The target was a peptidase from a bacterium of the family Phyllobacteriaceae. Its binding site combined a helix near the C-terminus with several surrounding loops, which faced a 63-residue minibinder built from four strands and a helix.

Target sequence: MTAFCVYVGSKDVRLLTDGLAIGRYPGAAVPPVTKVRRLRDFGAMTLRGAESMLEWFAERASSATTFEEAVLLVQRAVIERQKTDLSLAYQLVFCGWSALNGPQAYFVAGQAAGEKLPAGAMNPIAPLLTAPSLSQSEIFAFLHQSNDRERDFPGLMDKLVETDLTGTFGAFCEQTVISETGVRSEIVRRYGATRPLDRSYLVALGDDTALPTVFQRALARSA

Starting binder: MKKYKATVEFYDLETDDLLEQFELDVTLEMIEELFSKVGEPFAMIVKKPNGEKVLAIATVRRV

Computed backbone of the complex, before any changes:
């Protein structure tokens, strides 16, 4: 699972991603990984969902030589997925420098996202998006009470990691900054190993075992 | 009162593909149930009504 934050400033767009990789099976050790794919020297993307989906979108956008071309290629890829493969859910963010409009970012949610946003719609980010969502008071504090938003921005990932009750985000915060001069990435936070990655999930519940209500509700919505 | 949300994901056991994703409003009692029945991380193998087994992961957060 990926946590991300996007801030579209006047001179750059900034993307935060966590570095925690989770094994799918008990006993799998997975080292921290970057969750960002760069688009030449003008952009970057990340995705909540399968890493193969991120690679798929990145490949489709890879022929773009401008951010505007990348937006069209990503939109085409989203439409293709809506028509041919509805089985996989995702939340995609891609950010870039437009020669015409400066820093820009878009958010797209795929099938089964459960959000109020239409599936497959290309939503401009203005100026802040986090996933998972921060509280309204945290958003307000950053946007309206910060003395230096660029300095304070990585703190938003600190809040997401701090409030993550499941241990699905962490390891590090990587900040990707996209400006007229290019794309730069840097690890700006390191989080301690406060949550074990060992997963003992081979015990399948029988049909007569009471599932947690959260999973019962998700199953009721599954098609 | 504090409000909570959960993101629930279903993954294919063989491919690791994300199959479905849900956003749910949850109560503190539902979160306590996750701790009691599953423990962190809130992930388990579940059986869909069609008989398919998937890895279900819940990420809970305060809003």
């Amino acid at each position: 699972m990926t946590a991300f934050c996007v801030y579209v400033g006047s001179k750059d767009v900034r993307l935060l991603t966590d570095g925690l990789a989770i094994g799918r099976y008990p006993g799998a050790a997975v080292p921290p990984v970057t969750k960002v794919r760069r688009l030449r020297d003008f952009g970057a993307m990340t995705l909540r969902g399968a890493e193969s989906m991120l690679e798929w979108f990145a490949e489709r956008a890879s022929s773009a030589t401008t951010f505007e071309e990348a937006v069209l290629l990503v939109q085409r890829a989203v439409i293709e997925r809506q028509k041919t493969d509805l089985s996989l859910a995702y939340q995609l963010v891609f950010c870039g420098w437009s020669a015409l409009n400066g820093p820009q970012a878009y958010f797209v949610a795929g099938q089964a996202a459960g959000e109020k946003l239409p599936a497959g719609a290309m939503n401009p980010i203005a100026p802040l998006l986090t996933a998972p969502s921060l509280s309204q008071s945290e958003i307000f504090a950053f946007l309206h009470q910060s003395n230096d938003r660029e300095r304070d921005f990585p703190g938003l990932m600190d809040k997401l990691v701090e409030t993550d009750l499941t241990g699905t985000f962490g390891a590090f915060c990587e900040q990707t900054v996209i400006s007229e001069t290019g794309v730069r990435s840097e690890i700006v936070r390191r989080y301690g190993a406060t949550r074990p990655l060992d997963r003992s999930y081979l015990v399948a519940l029988g049909d007569d075992t009471a599932l947690p209500t959260v999973f019962q509700r998700a199953l009721a919505r599954s098609a | 009162m504090k409000k909570y949300k959960a993101t629930v994901e279903f993954y294919d056991l063989e491919t690791d593909d994300l199959l479905e994703q849900f956003e749910l409003d949850v109560t503190l009692e539902m979160i306590e149930e996750l701790f009691s029945k599953v423990g962190e991380p809130f992930a388990m193998i579940v059986k869909k009504p069609n008989g398919e087994k998937v890895l279900a992961i819940a990420t809970v957060r305060r809003v």

The target helix, T213 to S222, presented the nonpolar side chains V214, F215, A218 and L219. Target L165 and T166 lay against the binder's fourth strand, and target R24, G49 and A89 met the loop after its first. All structures were computed, and every statement about binding rests on a predicted score for the interface, not a measurement. Each design was made from, and compared with, the best one so far, called the parent.

## Design 1: E33L/F42Y

E33L/F42Y gave a poorer predicted binder. In the parent, E33 of the binder helix hydrogen-bonded to target T213, including its backbone, and loop residue F42 packed against target T166. Leucine cannot make those side-chain bonds, a plausible cost, but the complex was too uncertain to assign blame.

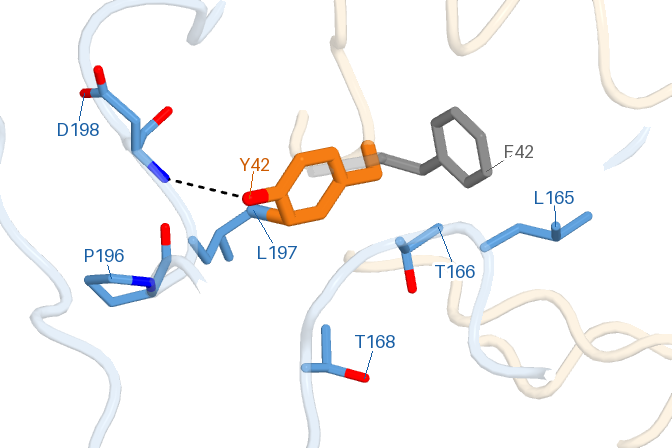
F42Y near target L165, T166 and L197, with the old side chain gray, the new one orange and target residues blue. These views use one predicted model apiece and draw its polar contacts as dashes; the text counts only contacts that most of the models share.

## Design 2: V38I/I45V

With V38I/I45V, predicted binding was weaker. Binder V38, in a loop, had rested on target P212, and I45, in the third strand, on target L202. Adding a carbon to one and removing it from the other may have disturbed the fit, although no reliable complex emerged to show how.

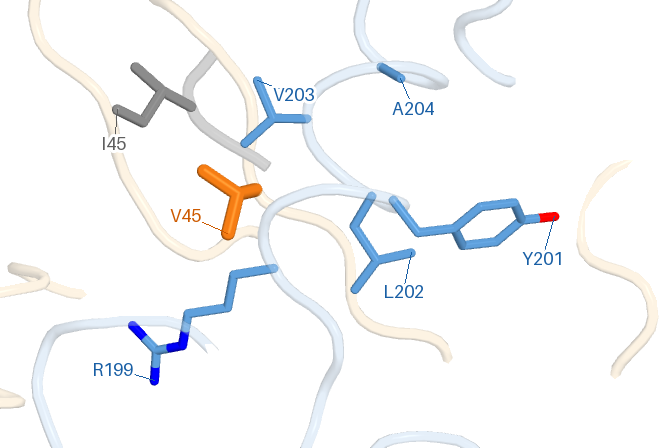
I45V beside target Y201, L202 and V203.

## Design 3: E40Y/F42N

E40Y/F42N was predicted to improve binding and became the parent. In the loop after the binder helix, Y40 traded the glutamate's salt bridge with target R195 for packing against R195 and T166. N42 only grazed target T166, while binder F35 gained contact with it. Aromatic packing seemed to have been redistributed favorably, though neither substitution was tested alone.

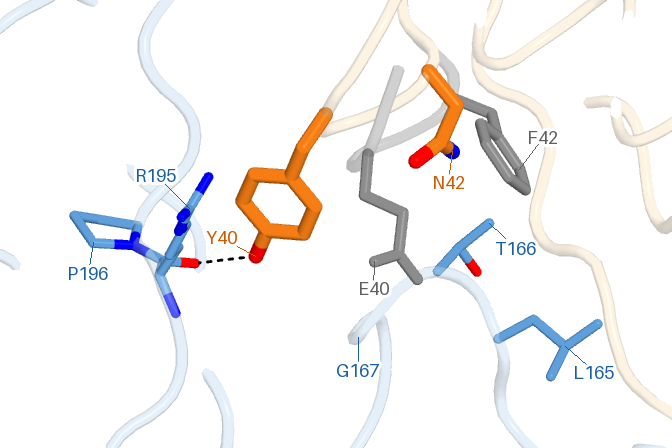
E40Y/F42N near target T166 and R195.

## Design 4: E20N/V60I

The E20N/V60I design was superior by the score and was carried forward. In the binder's second strand, N20 gave up the glutamate's hydrogen bond to target S222. In the fourth, I60 kept the valine's packing and backbone bonds with target L165 and T166, and binder Y40 now reached target L197. Isoleucine may have filled the space better while still suiting a strand, but the contacts did not settle which substitution helped.

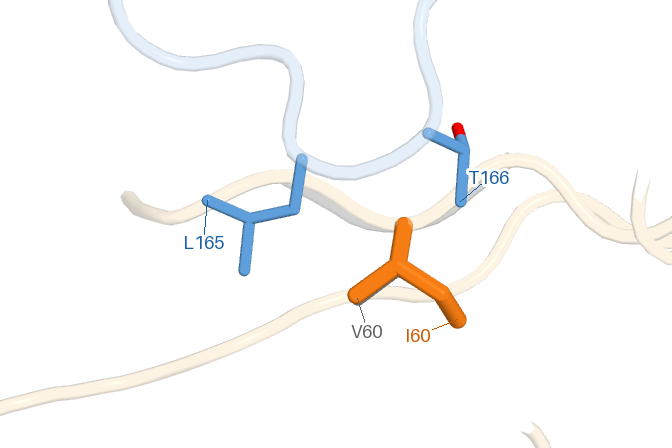
V60I against target L165 and T166.

## Design 5: D17F

D17F was expected to be a stronger binder and replaced the parent. The aspartate in this binder loop had touched target L88, whereas phenylalanine packed against both L86 and L88. A nonpolar ring probably suited the leucines better than a carboxylate, which is costly to strip of water. Neighboring binder D16 also gained hydrogen bonds to target S52.

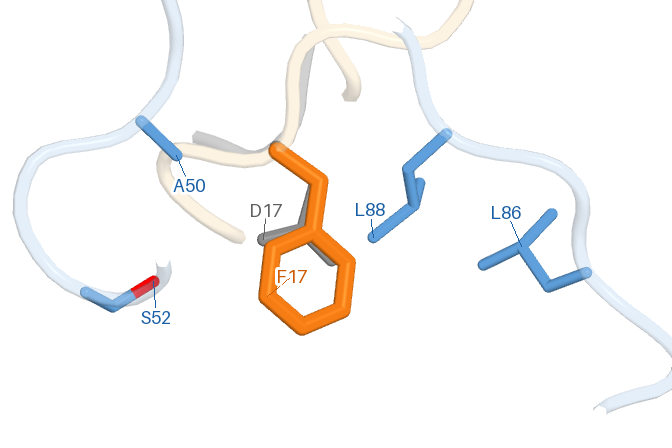
D17F beside target L86 and L88.

## Design 6: F10Q

F10Q made predicted binding much weaker. From the binder's first strand, F10 had packed on A218, L219 and S222 of the target helix, and glutamine scarcely reached them. Its polar amide was probably a poor cover for this largely nonpolar surface.

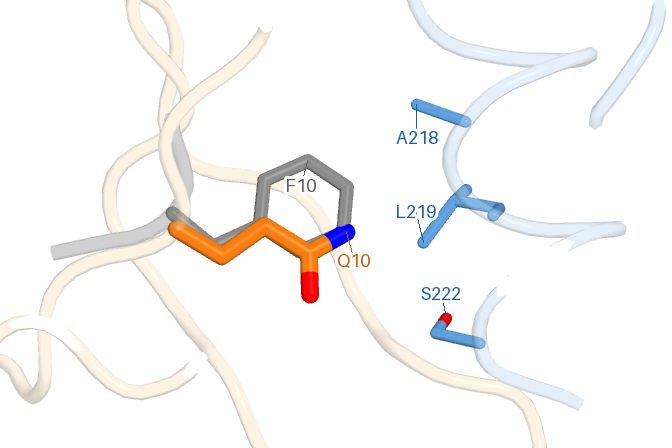
F10Q facing target A218, L219 and S222.

## Design 7: F10L

F10L left predicted binding about the same, and the parent was retained. Leucine packed only on target L219, which binder V46 and P49 now also contacted. Set beside the glutamine result, this suggested that position 10 needed a hydrophobic side chain but not necessarily a ring.

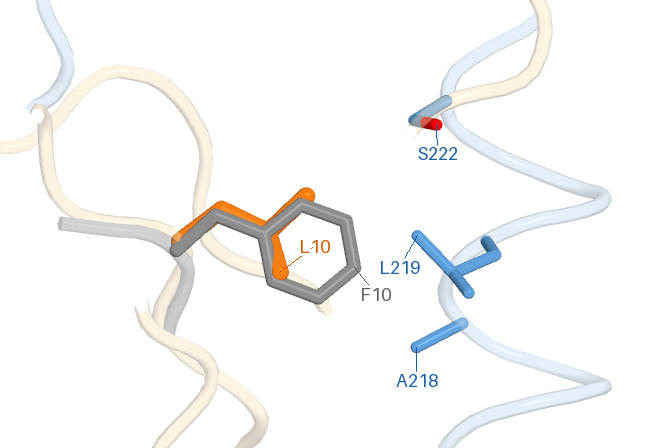
F10L facing target A218, L219 and S222.

## Design 8: A43T

A43T produced a far poorer predicted binder. Alanine in the binder's third strand had packed against target Y201; threonine lost that contact and only brushed target L202 and V203. Binder D16 also lost its bonds to target S52. The branched, polar side chain may have been unable to sit as close as a methyl group.

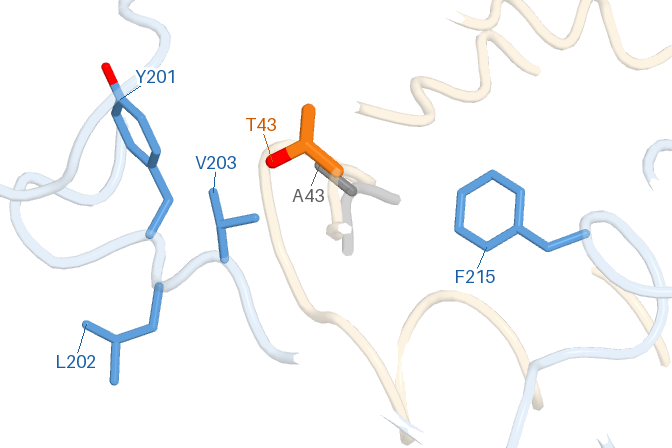
A43T near target Y201, L202 and V203.

## Design 9: Q21N/M30G

Q21N/M30G was markedly inferior by the score, and its placement on the target was uncertain. Q21, in the binder's second strand, had hydrogen-bonded to target Q91, while M30 in the binder helix had covered target T213, V214 and R217. Asparagine has a shorter reach, and glycine both removes packing and destabilizes helices, so either could have been responsible.

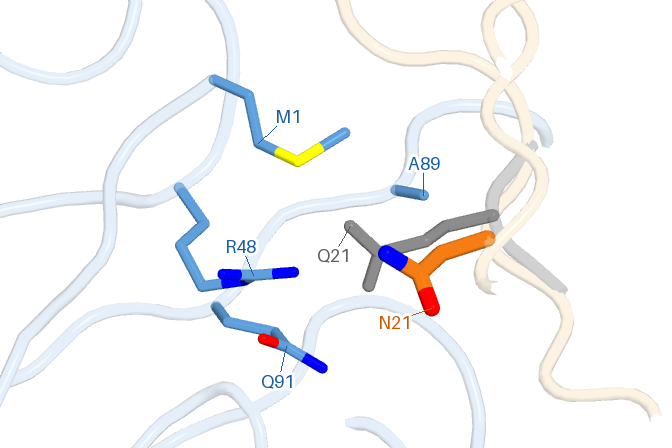
Q21N near target A89 and Q91.

## Design 10: V8M/P49H

V8M/P49H was predicted to impair binding severely. M8, in the binder's first strand, packed on target F215 and A218 as valine had. In a binder loop, H49 lost the proline's faint contact with target L219 and S222. Bonds from the binder's first loop to target R24 and S52 also disappeared, suggesting a wider shift that could not be traced to one substitution.

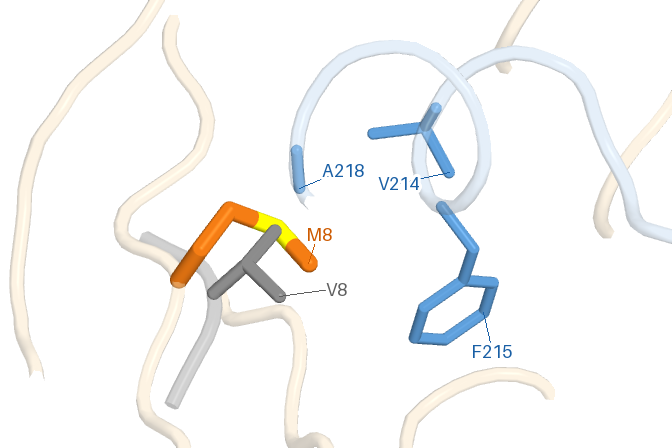
V8M against target V214, F215 and A218.

## Design 11: E33Q

E33Q was expected to be a much weaker binder. Glutamine kept the packing on target P212 and the hydrogen bonds to target T213, so local contacts did not explain the result, although distant binder D16 lost its bonds to target S52. Charge may have mattered: T213 begins the target helix, and a carboxylate suits the exposed backbone NH groups at a helix N-terminus. The neutral leucine of design 1 was consistent with this reading.

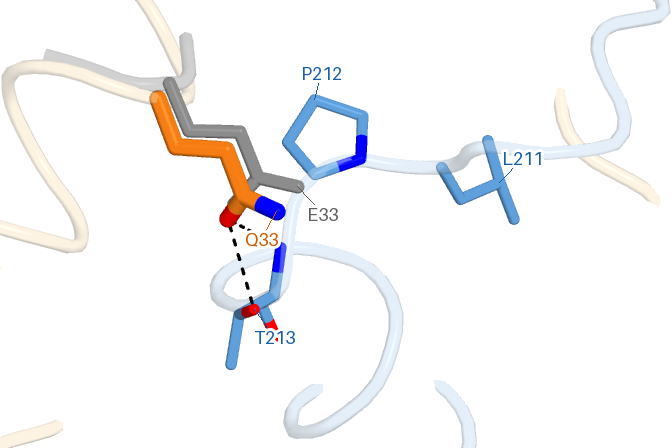
E33Q beside target P212 and T213.

## Design 12: A6V

Predicted binding was far weaker with A6V. Alanine in the binder's first strand had made only marginal contact with target V214, and the variant gave no dependable complex. Two extra methyl groups may have crowded the interface or the binder's own core.

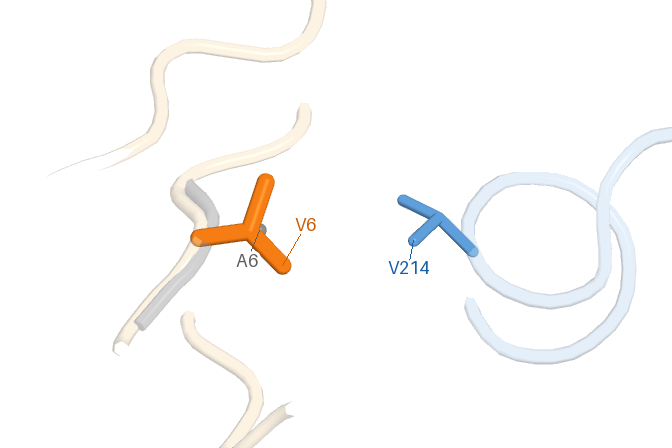
A6V near target V214.

## Design 13: F35K/N42F

F35K/N42F yielded a much poorer predicted binder, with no trustworthy arrangement of the two chains. Binder F35, in the helix, and N42, in the following loop, had both packed on target T166. Because the starting binder had accommodated F42, the charged lysine was the likelier cause, though that inference crossed different backgrounds.

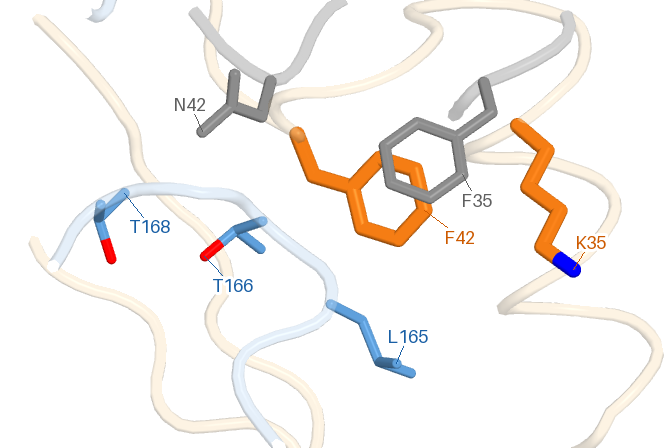
F35K/N42F near target L165, T166 and T168.

## Design 14: L19Y/K37R

By the score, L19Y/K37R was greatly inferior. L19, in the binder's second strand, had made a backbone hydrogen bond to target Q111, and K37, in the binder helix, had lain against target P212. Both replacements were bulkier and might have caused crowding, but the model was too uncertain to tell.

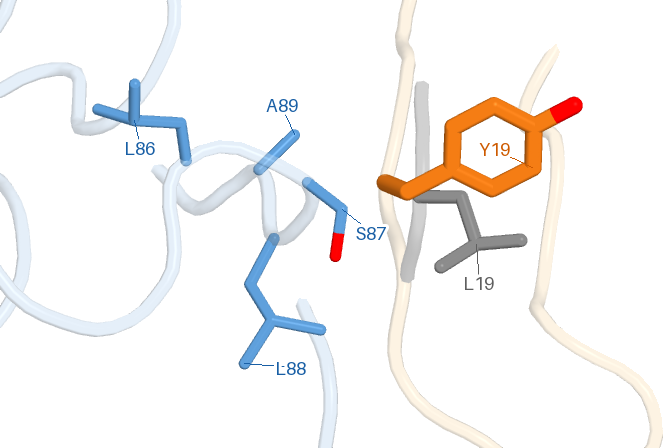
L19Y near target L86, L88 and A89.

## Design 15: L18V/K47E

L18V/K47E gave stronger predicted binding and was adopted as the parent. V18, in the binder's first loop, preserved the leucine's packing on target G49 and A89 and its backbone bond to A89. E47, in the third strand, remained barely in touch with target L219. Binder V46 gained contact with that leucine, but had also done so in poorer designs, so the contacts left the improvement unexplained.

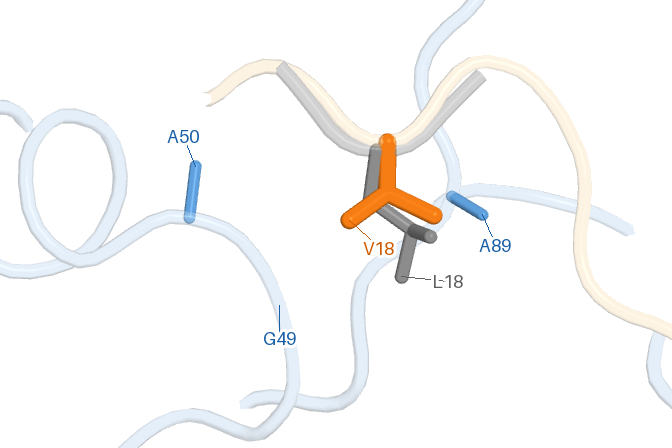
L18V beside target G49, A50 and A89.

## Design 16: L34V/K48E

L34V/K48E was predicted to impair binding greatly, and no credible complex formed. L34 in the binder helix had packed against target P212, V214 and F215, whereas K48 in the third strand only skimmed target L219 and S222. Valine is shorter and less suited to helices, making it the more obvious suspect, but the charge reversal could not be excluded.

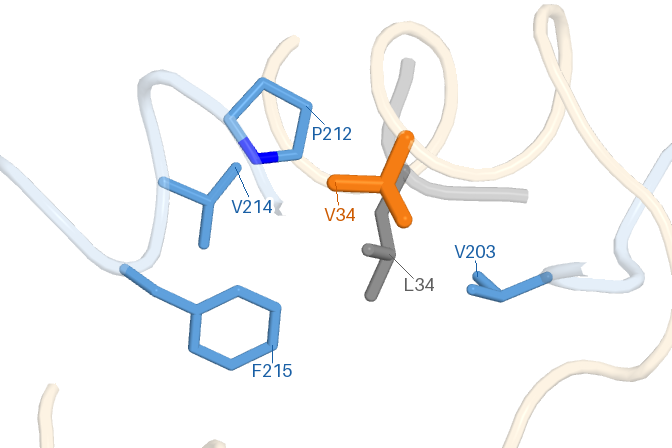
L34V near target P212, V214 and F215.

## Design 17: F35A

F35A was a far poorer predicted binder and could not be placed reliably. In the parent, this ring on the binder helix spanned target T166, L197 and Y201, a distance alanine could not cover. Together with design 13, the result suggested a need for a large nonpolar side chain here.

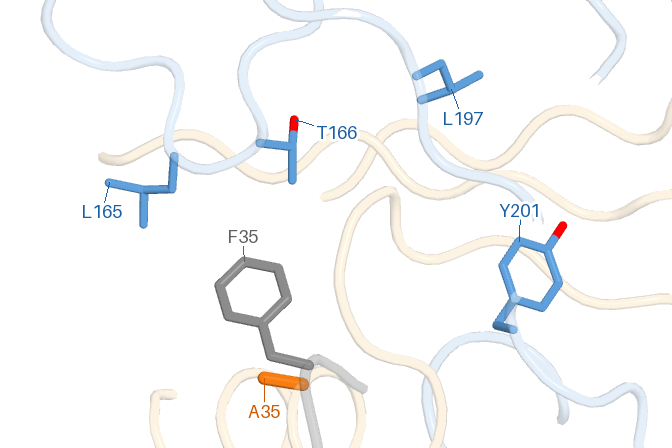
F35A near target T166, L197 and Y201.

## The resulting binder

The best was design 15, carrying D17F/L18V/E20N/E40Y/F42N/K47E/V60I. Its interface was modelled with confidence, and its predicted binding was much stronger than that of the starting binder.

Final binder: MKKYKATVEFYDLETDFVLNQFELDVTLEMIEELFSKVGYPNAMIVEKPNGEKVLAIATIRRV

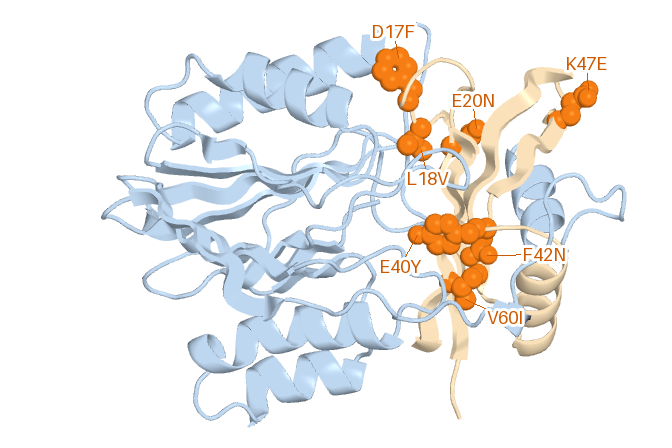
The final complex, with the target pale blue, the binder pale orange and side chains that differ from the start shown as orange spheres.

The predictions favored nonpolar coverage of the target helix, supplied by binder V8, F10, F22, L24, M30, L34 and M44, with leucine an acceptable alternative at position 10. They also favored phenylalanine at binder position 35 against target T166, L197 and Y201, and at position 17 against target L86 and L88. Among polar contacts, the clearest preference was for glutamate at binder position 33, beside target T213. Backbone bonds from binder V18 to target A89 and from binder I60 to target L165 persisted through conservative substitutions.

The predictions argued against a polar side chain at binder position 10, loss of the ring at 35, loss of the charge at 33, and enlargement of the alanines at 6 and 43. Shortening binder M30 or L34 also looked unfavorable, though each was tested only alongside another substitution.